# Substitutions in a nanobody against a cupredoxin family protein

The target is a cupredoxin family copper-binding protein from Alphaproteobacteria.

Target sequence: MVTVASVTRAAAPPAAAAVRIDNFTFKDPVVTVKPGTTVTWTNGDDIPHTVVSKDGAFKSKVLDTGDRFSFTFAKPGKFGYYCSLHPHMTGTIIVRA

Starting nanobody (VHH), numbered sequentially along the chain: EVQLLESGGGEVQPGGSLRLSCAASGFTFDDFNMSWYRQAPGKQREWVSVIIPDGITYYAESVKGRFTISRDNAKNTLYLQMSSLRAEDTAVYYCAKDGYDYRSRRKKGNRYWGQGTLVTVKP

Computed backbone of the complex, before any changes:
């Protein structure tokens, strides 16, 4: 006998993505999201880091271990960013429908 | 071998000033970020300030406007000038070298800590 259980998903949560900072690297250095997605960076290093967009759209405070920074990407585009304390740490958020 | 030797800690009254020093050896001092951290009794170690090779500085919000980080590359020495000290600033202060090498643009070695210097701000 097979019982078909309805998998009832709650209303979809707001679109979200995560980027972990670890070992002087943005893990998933290129992330593609849809417009309206909130991206949250979490610093997993015991060294401070920042998240600074190349085009001026966002700039975090200095993030100590465990600190987080979030930004909601409203419109399509390609958004490069870096750590101002370690300039060769780079990443990109690609926003497309 | 990396060595970091802090000095300048001591007891001070509220509102007073201290200057911490950190003598560094065993690496190319100019190529690395240098930081101060502190650990108060019963708390986790927290970041206080960082100075990068080009001289730009960053501060924790709790010390901004009261503490000044600086470096003397000719003397391989990191400084922390502390003013308007408060009881909450009581902690062991640590000099730290992070592992990112600006010349090679990659991690080169580990982060290193000094032994620490105690700052006590009397109640």
């Amino acid at each position: 006998m097979v019982t078909v259980a309805s998998v009832t998903r709650a209303a979809a949560p707001p679109a979200a993505a995560a980027v972990r900072i670890d070992n002087f690297t943005f893990k998933d250095p290129v992330v593609t999201v849809k417009p309206g997605t909130t991206v949250t960076w979490t610093n997993g290093d015991d060294i401070p880091h920042t998240v600074v967009s190349k085009d001026g759209a966002f700039k975090s405070k200095v993030l100590d271990t465990g600190d987080r920074f979030s930004f909601t990407f409203a419109k399509p585009g390609k958004f490069g960013y870096y750590c101002s304390l370690h300039p060769h740490m780079t990443g990109t958020i690609i926003v497309r429908a | 071998e990396v060595q970091l030797l802090e000095s300048g800690g001591g007891e001070v009254q509220p509102g007073g000033s201290l200057r911490l020093s950190c003598a560094a050896s065993g690496f190319t001092f100019d190529d690395f970020n240098m930081s101060w951290y502190r650990q108060a009794p019963g708390k986790q170690r927290e970041w206080v300030s960082v100075i990068i090779p080009d001289g730009i500085t960053y501060y924790a919000e709790s010390v901004k406007g009261r503490f000044t980080i600086s470096r003397d590359n000719a003397k391989n020495t990191l400084y922390l000038q502390m003013s308007s000290l408060r009881a909450e600033d009581t902690a062991v202060y640590y000099c730290a070298k992070d592992g990112y090498d600006y010349r090679s643009r990659r991690k080169k070695g580990n982060r290193y800590w000094g032994q620490g210097t105690l700052v006590t701000v009397k109640p």

All structures and changes in binding described here are computational predictions, not measurements.

## Trial 1: Y58E and R105G

Binder Tyr58, in CDR2, lies against target Val62 and Leu85 and hydrogen bonds to Ser84, while binder Arg105, in CDR3, rests on target His88. There is reason to expect that Y58E and R105G together strengthen binding, and the variant becomes the current lead.

Glu58 keeps only the Val62 contact, Gly105 scarcely reaches His88, and binder Tyr100 loses its packing against His88. These losses do not explain the gain, and neither substitution can be credited alone.

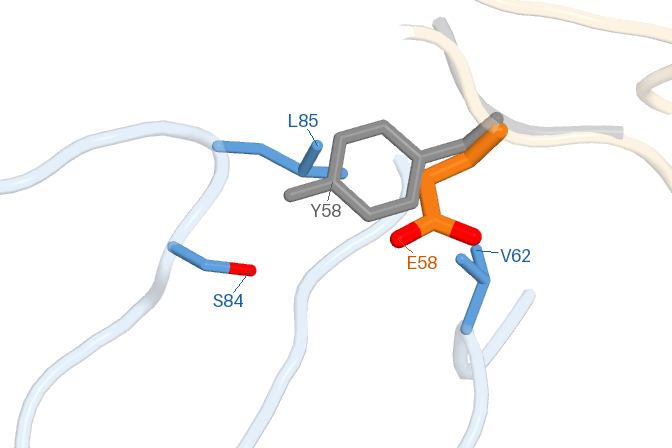
Y58E beside target Val62, Ser84 and Leu85, with the old side chain in gray, the new one in orange and target residues in blue. Throughout, dashed lines are the polar contacts of just the one model drawn; the discussion ignores those that don't recur across predictions.

## Trial 2: R111Y

Binder Arg111, in CDR3, forms a salt bridge with target Asp46, hydrogen bonds to its backbone and lies against both Asp46 and Ile47. When R111Y is evaluated for its effect on binding, the prediction is neutral, and the current lead stands.

Tyr111 touches only Ile47. Since the Asp46 interactions disappear at no apparent cost, the salt bridge probably brings little net benefit.

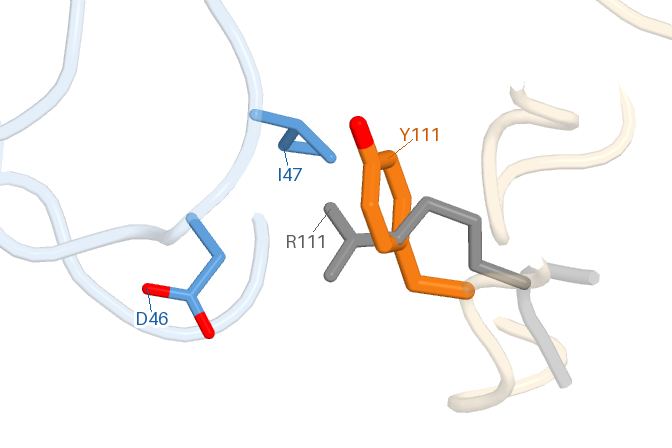
R111Y beside target Asp46 and Ile47.

## Trial 3: Y100T

Binder Tyr100, in CDR3, sits against target Phe24 and His86 and hydrogen bonds to the backbone of His88. The model suggests that Y100T leaves affinity lower than before, so tyrosine stays.

Thr100 retains only the Phe24 contact. Threonine also has a hydroxyl group, but it is probably too short to span the distance from Phe24 to the histidines.

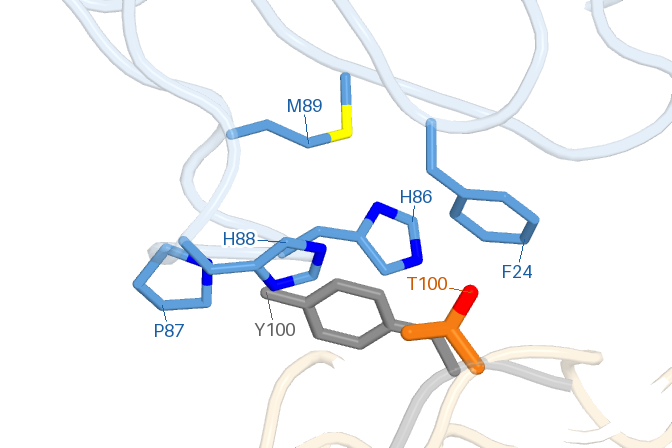
Y100T with target Phe24, His86, Pro87, His88 and Met89.

## Trial 4: R103S and K107F

In the binder's CDR3, Arg103 grazes target His88, and Lys107 lightly touches target Asn23 and Phe24. R103S and K107F together are expected to weaken binding, and neither is kept.

Ser103 has no lasting contact, while Phe107 settles against target Phe24 and Met89. Binder Tyr100 trades Phe24 for packing against target Pro87 and His88, and binder Arg111 loses its hydrogen bond to the target Asp46 backbone. The new ring may compete with Tyr100 for Phe24, although the serine could also be responsible.

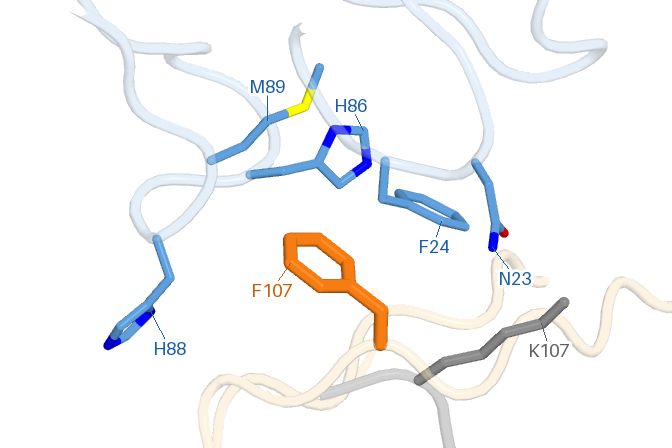
K107F with target Asn23, Phe24, His86, His88 and Met89.

## Trial 5: I52V

Binder Ile52, in CDR2, makes a hydrophobic contact with target Leu85, and I52V shortens it by one carbon. The computed effect on binding is favorable, and the substitution joins the current lead.

Val52 still meets Leu85, so the contacts alone do not explain the improvement. A smaller branched side chain may fit beside the leucine with less strain.

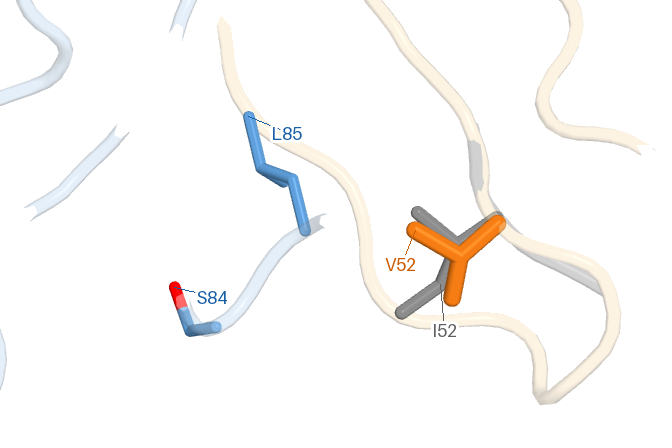
I52V beside target Ser84 and Leu85.

## Trial 6: N33M

Binder Asn33, in CDR1, hydrogen bonds to target His86 and to the backbone of Leu85. The model suggests that N33M leaves affinity far lower than before, and it is set aside.

Met33 touches His86 but forms neither bond, and binder Tyr100 loses a hydrogen bond to target His88. The site appears to need the short amide, which can both donate and accept hydrogen bonds. A longer, nonpolar side chain may leave the target's polar groups covered but unpartnered.

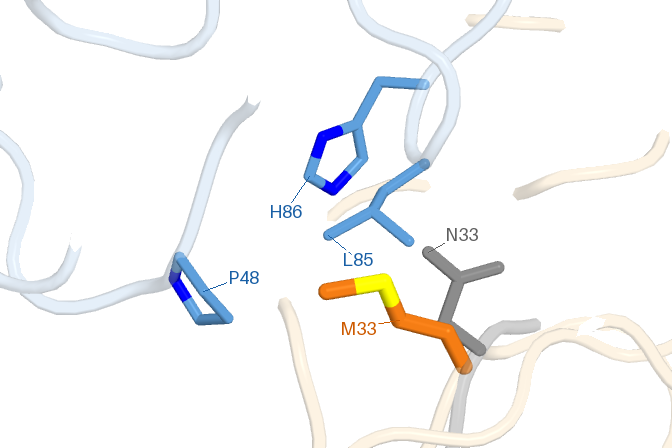
N33M with target Pro48, Leu85 and His86.

## Trial 7: Y102V

Binder Tyr102, in CDR3, rests against target Pro87. There is reason to expect that Y102V makes binding much weaker, so the current lead is unchanged.

Val102 loses Pro87 and only brushes target His88, while binder Val52 loses its contact with target Leu85. Aromatic faces often stack well on proline rings, and valine probably lacks both the reach and the flat surface to do the same.

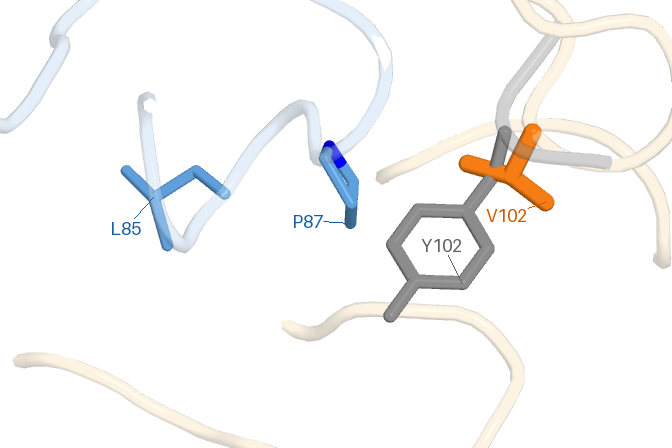
Y102V beside target Leu85 and Pro87.

## Trial 8: K107M

In the current lead, binder Lys107 lies along target Phe24. K107M is evaluated for its effect on binding, and the prediction is neutral, so lysine remains.

Met107 makes the same contact. The aromatic ring probably engages the hydrocarbon portion of lysine, which methionine can mimic, and the positive charge seems dispensable in this design.

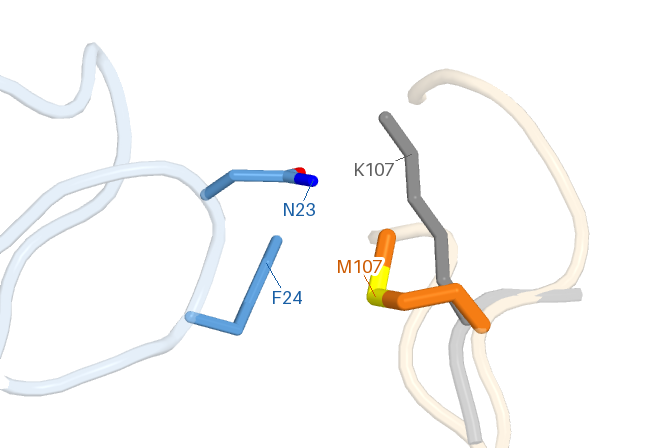
K107M beside target Asn23 and Phe24.

## Trial 9: D98I and Y100A

Binder Asp98, in CDR3, touches target Phe24 and hydrogen bonds to His86. Binder Tyr100 contacts the same residues and hydrogen bonds to the backbone and side chain of target His88. The model suggests that D98I with Y100A lowers affinity sharply, and the pair is dropped.

Ile98 touches only target Ile47, and Ala100 only Phe24. Losing these links to the histidines is the likely cause, although this trial cannot divide the cost between the substitutions.

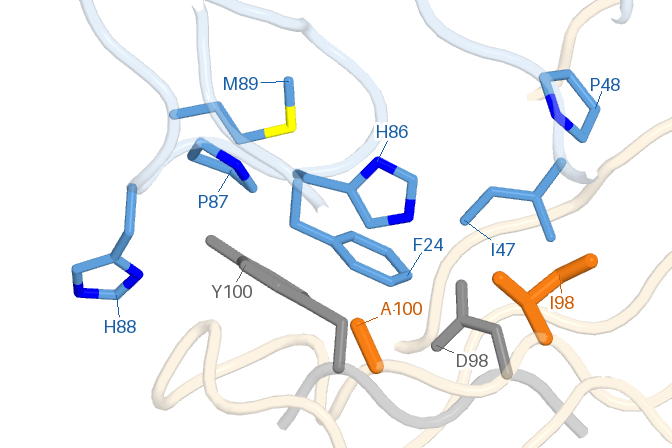
D98I and Y100A with target residues including Phe24, Ile47, His86 and His88.

## Trial 10: N33H

N33H puts an imidazole ring where binder Asn33 hydrogen bonds to target His86 and the Leu85 backbone. Binding is expected to become much weaker, and asparagine is retained.

The variant cannot be placed reliably on the target, so its contacts are unknown. Taken with N33M, this suggests that size and geometry matter as well as polarity, since histidine can form hydrogen bonds but is bulkier than asparagine.

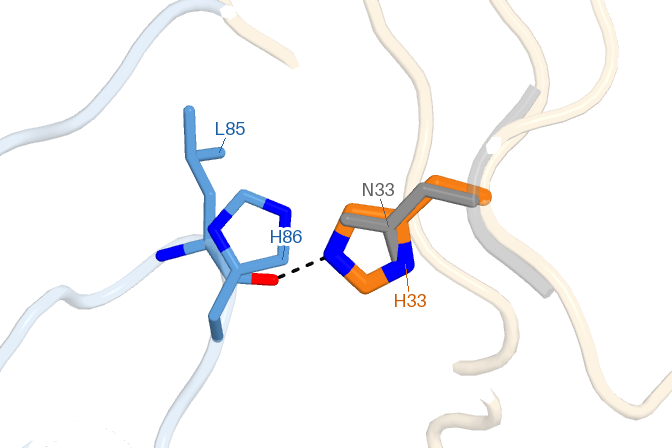
N33H beside target Leu85 and His86.

## Trial 11: Y102W

Y102W enlarges the ring of binder Tyr102, which leans on target Pro87. The predicted effect on binding is neutral, and the current lead keeps tyrosine.

Trp102 preserves the Pro87 contact. Set against the valine result, this suggests that the position needs an aromatic face and can do without the tyrosine hydroxyl.

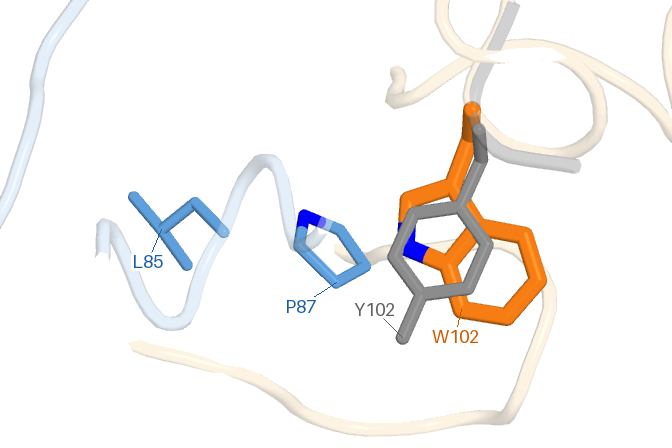
Y102W beside target Leu85 and Pro87.

## Trial 12: D98G

D98G removes the side chain of binder Asp98, which contacts target Phe24 and hydrogen bonds to His86. The model suggests that affinity falls far below that of the current lead, so aspartate stays.

No dependable bound arrangement emerges for this variant. The substitution does show that position 98 matters in the predictions even with binder Tyr100 intact. The His86 bond is a plausible reason, and glycine may also make CDR3 more flexible.

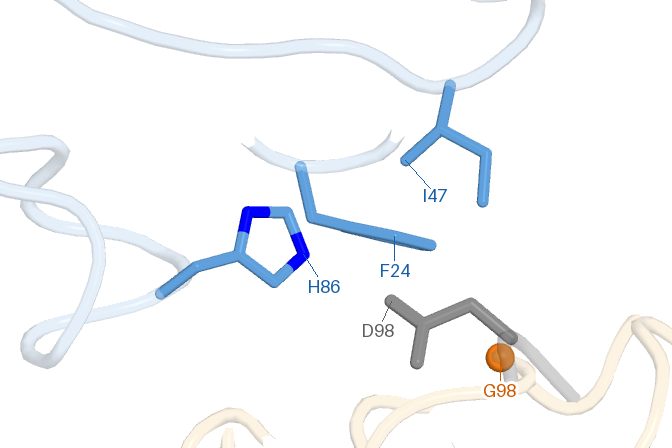
D98G, laid onto the earlier design's pose, with target Phe24, Ile47 and His86.

## Trial 13: Y100W and R103E

Binder Tyr100 lies against target Phe24 and His86 and hydrogen bonds to His88, which binder Arg103 only skims. There is reason to expect that Y100W with R103E weakens binding greatly, and neither is carried forward.

Trp100 touches Phe24, His86 and His88 but makes no hydrogen bond to them. Glu103 remains marginal, and the backbone of binder Trp47 gains a hydrogen bond to target Asp64. The lost His88 bonds or the bulkier ring may explain the decline, but the charge reversal at position 103 cannot be excluded.

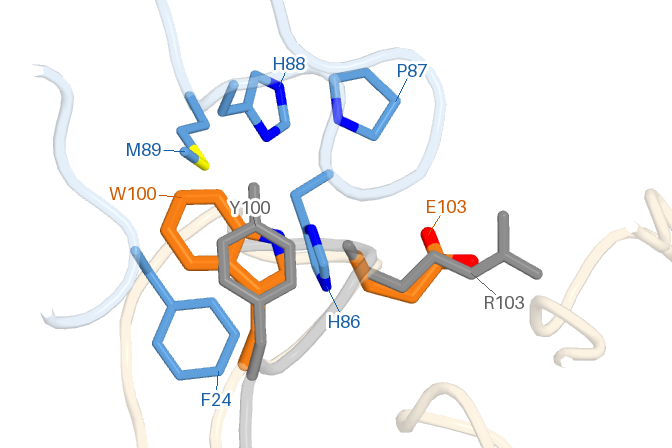
Y100W and R103E with target Phe24, His86, Pro87, His88 and Met89.

## Trial 14: R111N

Binder Arg111 pairs its charge with target Asp46, hydrogen bonds to that residue's backbone and touches Ile47. When R111N is evaluated for its effect on binding, the prediction is strongly favorable, and the variant becomes the current lead.

Asn111 hydrogen bonds to the Asp46 side chain and keeps the Ile47 contact. The backbones of binder Trp47 and Arg103 gain hydrogen bonds to target Asp64 and His88, respectively, while binder Tyr100 exchanges its bond to the His88 side chain for packing. A compact polar residue may let the whole nanobody seat better. That would also fit R111Y, which removes the charge but remains bulky and offers Asp46 no bond.

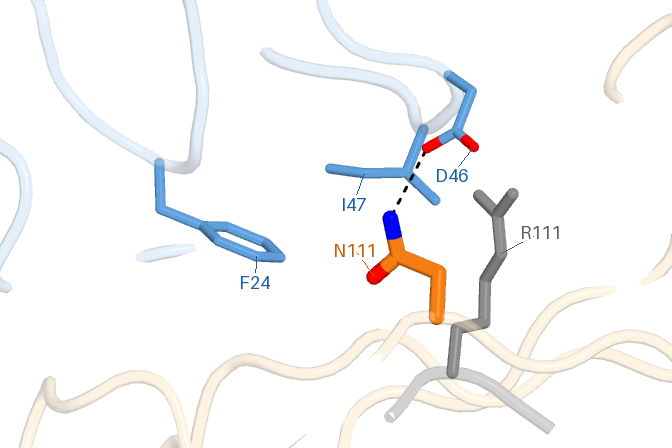
R111N with target Phe24, Asp46 and Ile47.

## Trial 15: Y102P

Y102P places proline where the ring of binder Tyr102 meets target Pro87. The model suggests that it leaves affinity much lower than before, and it is not adopted.

Pro102 makes no persistent contact. Hydrogen bonds from binder Arg103 to target His88 and from binder Lys107 to target Asn23 disappear, and binder Tyr100 swaps its His88 packing back for a hydrogen bond. Besides removing the aromatic face, proline restricts the backbone and may distort CDR3.

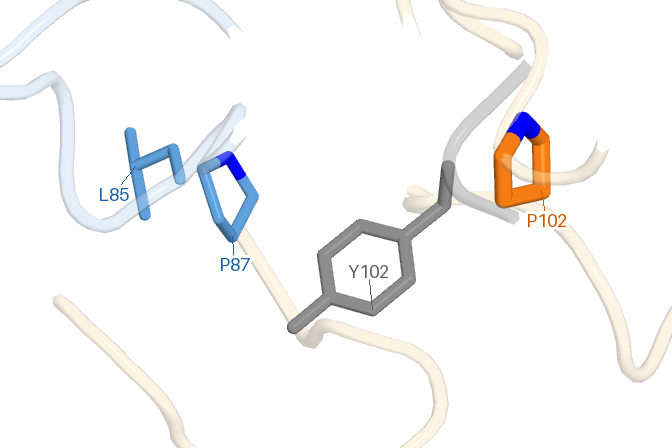
Y102P beside target Leu85 and Pro87.

## Trial 16: V52T

Binder Val52 sits against target Leu85, and V52T replaces one of its methyl groups with a hydroxyl. Binding is expected to be neither stronger nor weaker, so valine remains.

Thr52 keeps the Leu85 contact. Threonine and valine are similar in shape and both smaller than isoleucine, which suggests that size counts for more here than strict hydrophobicity.

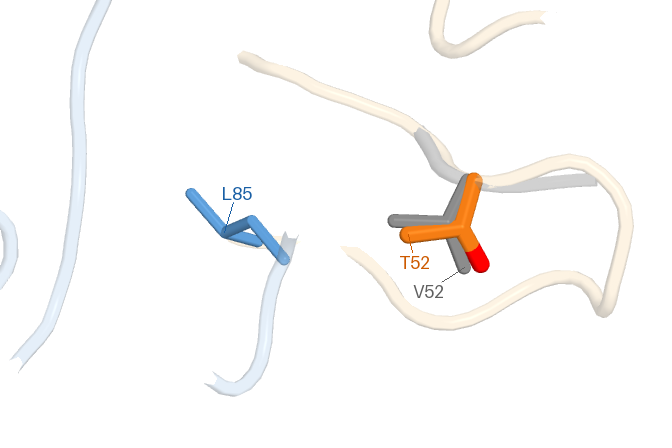
V52T beside target Leu85.

## The design with I52V, Y58E, R105G and R111N

The best design overall has this sequence: EVQLLESGGGEVQPGGSLRLSCAASGFTFDDFNMSWYRQAPGKQREWVSVIVPDGITEYAESVKGRFTISRDNAKNTLYLQMSSLRAEDTAVYYCAKDGYDYRSGRKKGNNYWGQGTLVTVKP

It carries the substitutions from trials 1, 5 and 14. It is predicted to bind far more strongly than the starting nanobody, and its interface is modelled with confidence.

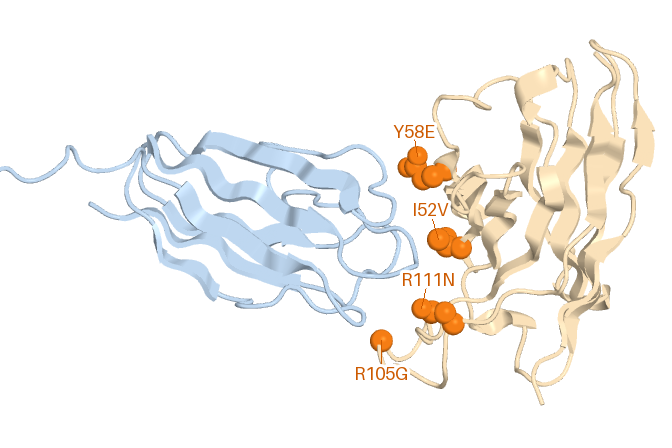
The whole final complex, with the target in pale blue, the binder in pale orange and the side chains that differ from the start as orange spheres.

## What this target wants from a binder

The predictions favor a binder that combines short polar side chains with aromatic rings along the target loop from Leu85 to His88. Binder Asn33 and Asp98 both hydrogen bond to target His86, and every variant that replaces either fares much worse. Position 100 does best with tyrosine, which reaches target Phe24 and His86 while bonding to the His88 backbone. Position 102 favors an aromatic ring against target Pro87, either tyrosine or tryptophan.

Near target Asp46 and Ile47, the predictions strongly prefer asparagine at binder position 111 to arginine or tyrosine, so an acidic target residue need not call for a basic partner. Beside target Leu85, position 52 favors a small branched residue, valine or threonine. Position 107 accepts lysine or methionine against target Phe24, while Glu58 and Gly105 are supported only as a pair. Binder Val50 and the framework residues Tyr37, Trp47 and Trp113 also contact the target, but their preferences are untested.

The predictions argue against enlarging binder Asn33, removing the Asp98 side chain, shortening Tyr100, or placing valine or proline at position 102. They also disfavor the pairs R103S with K107F and Y100W with R103E, in which new packing by a large ring comes with the loss of existing hydrogen bonds.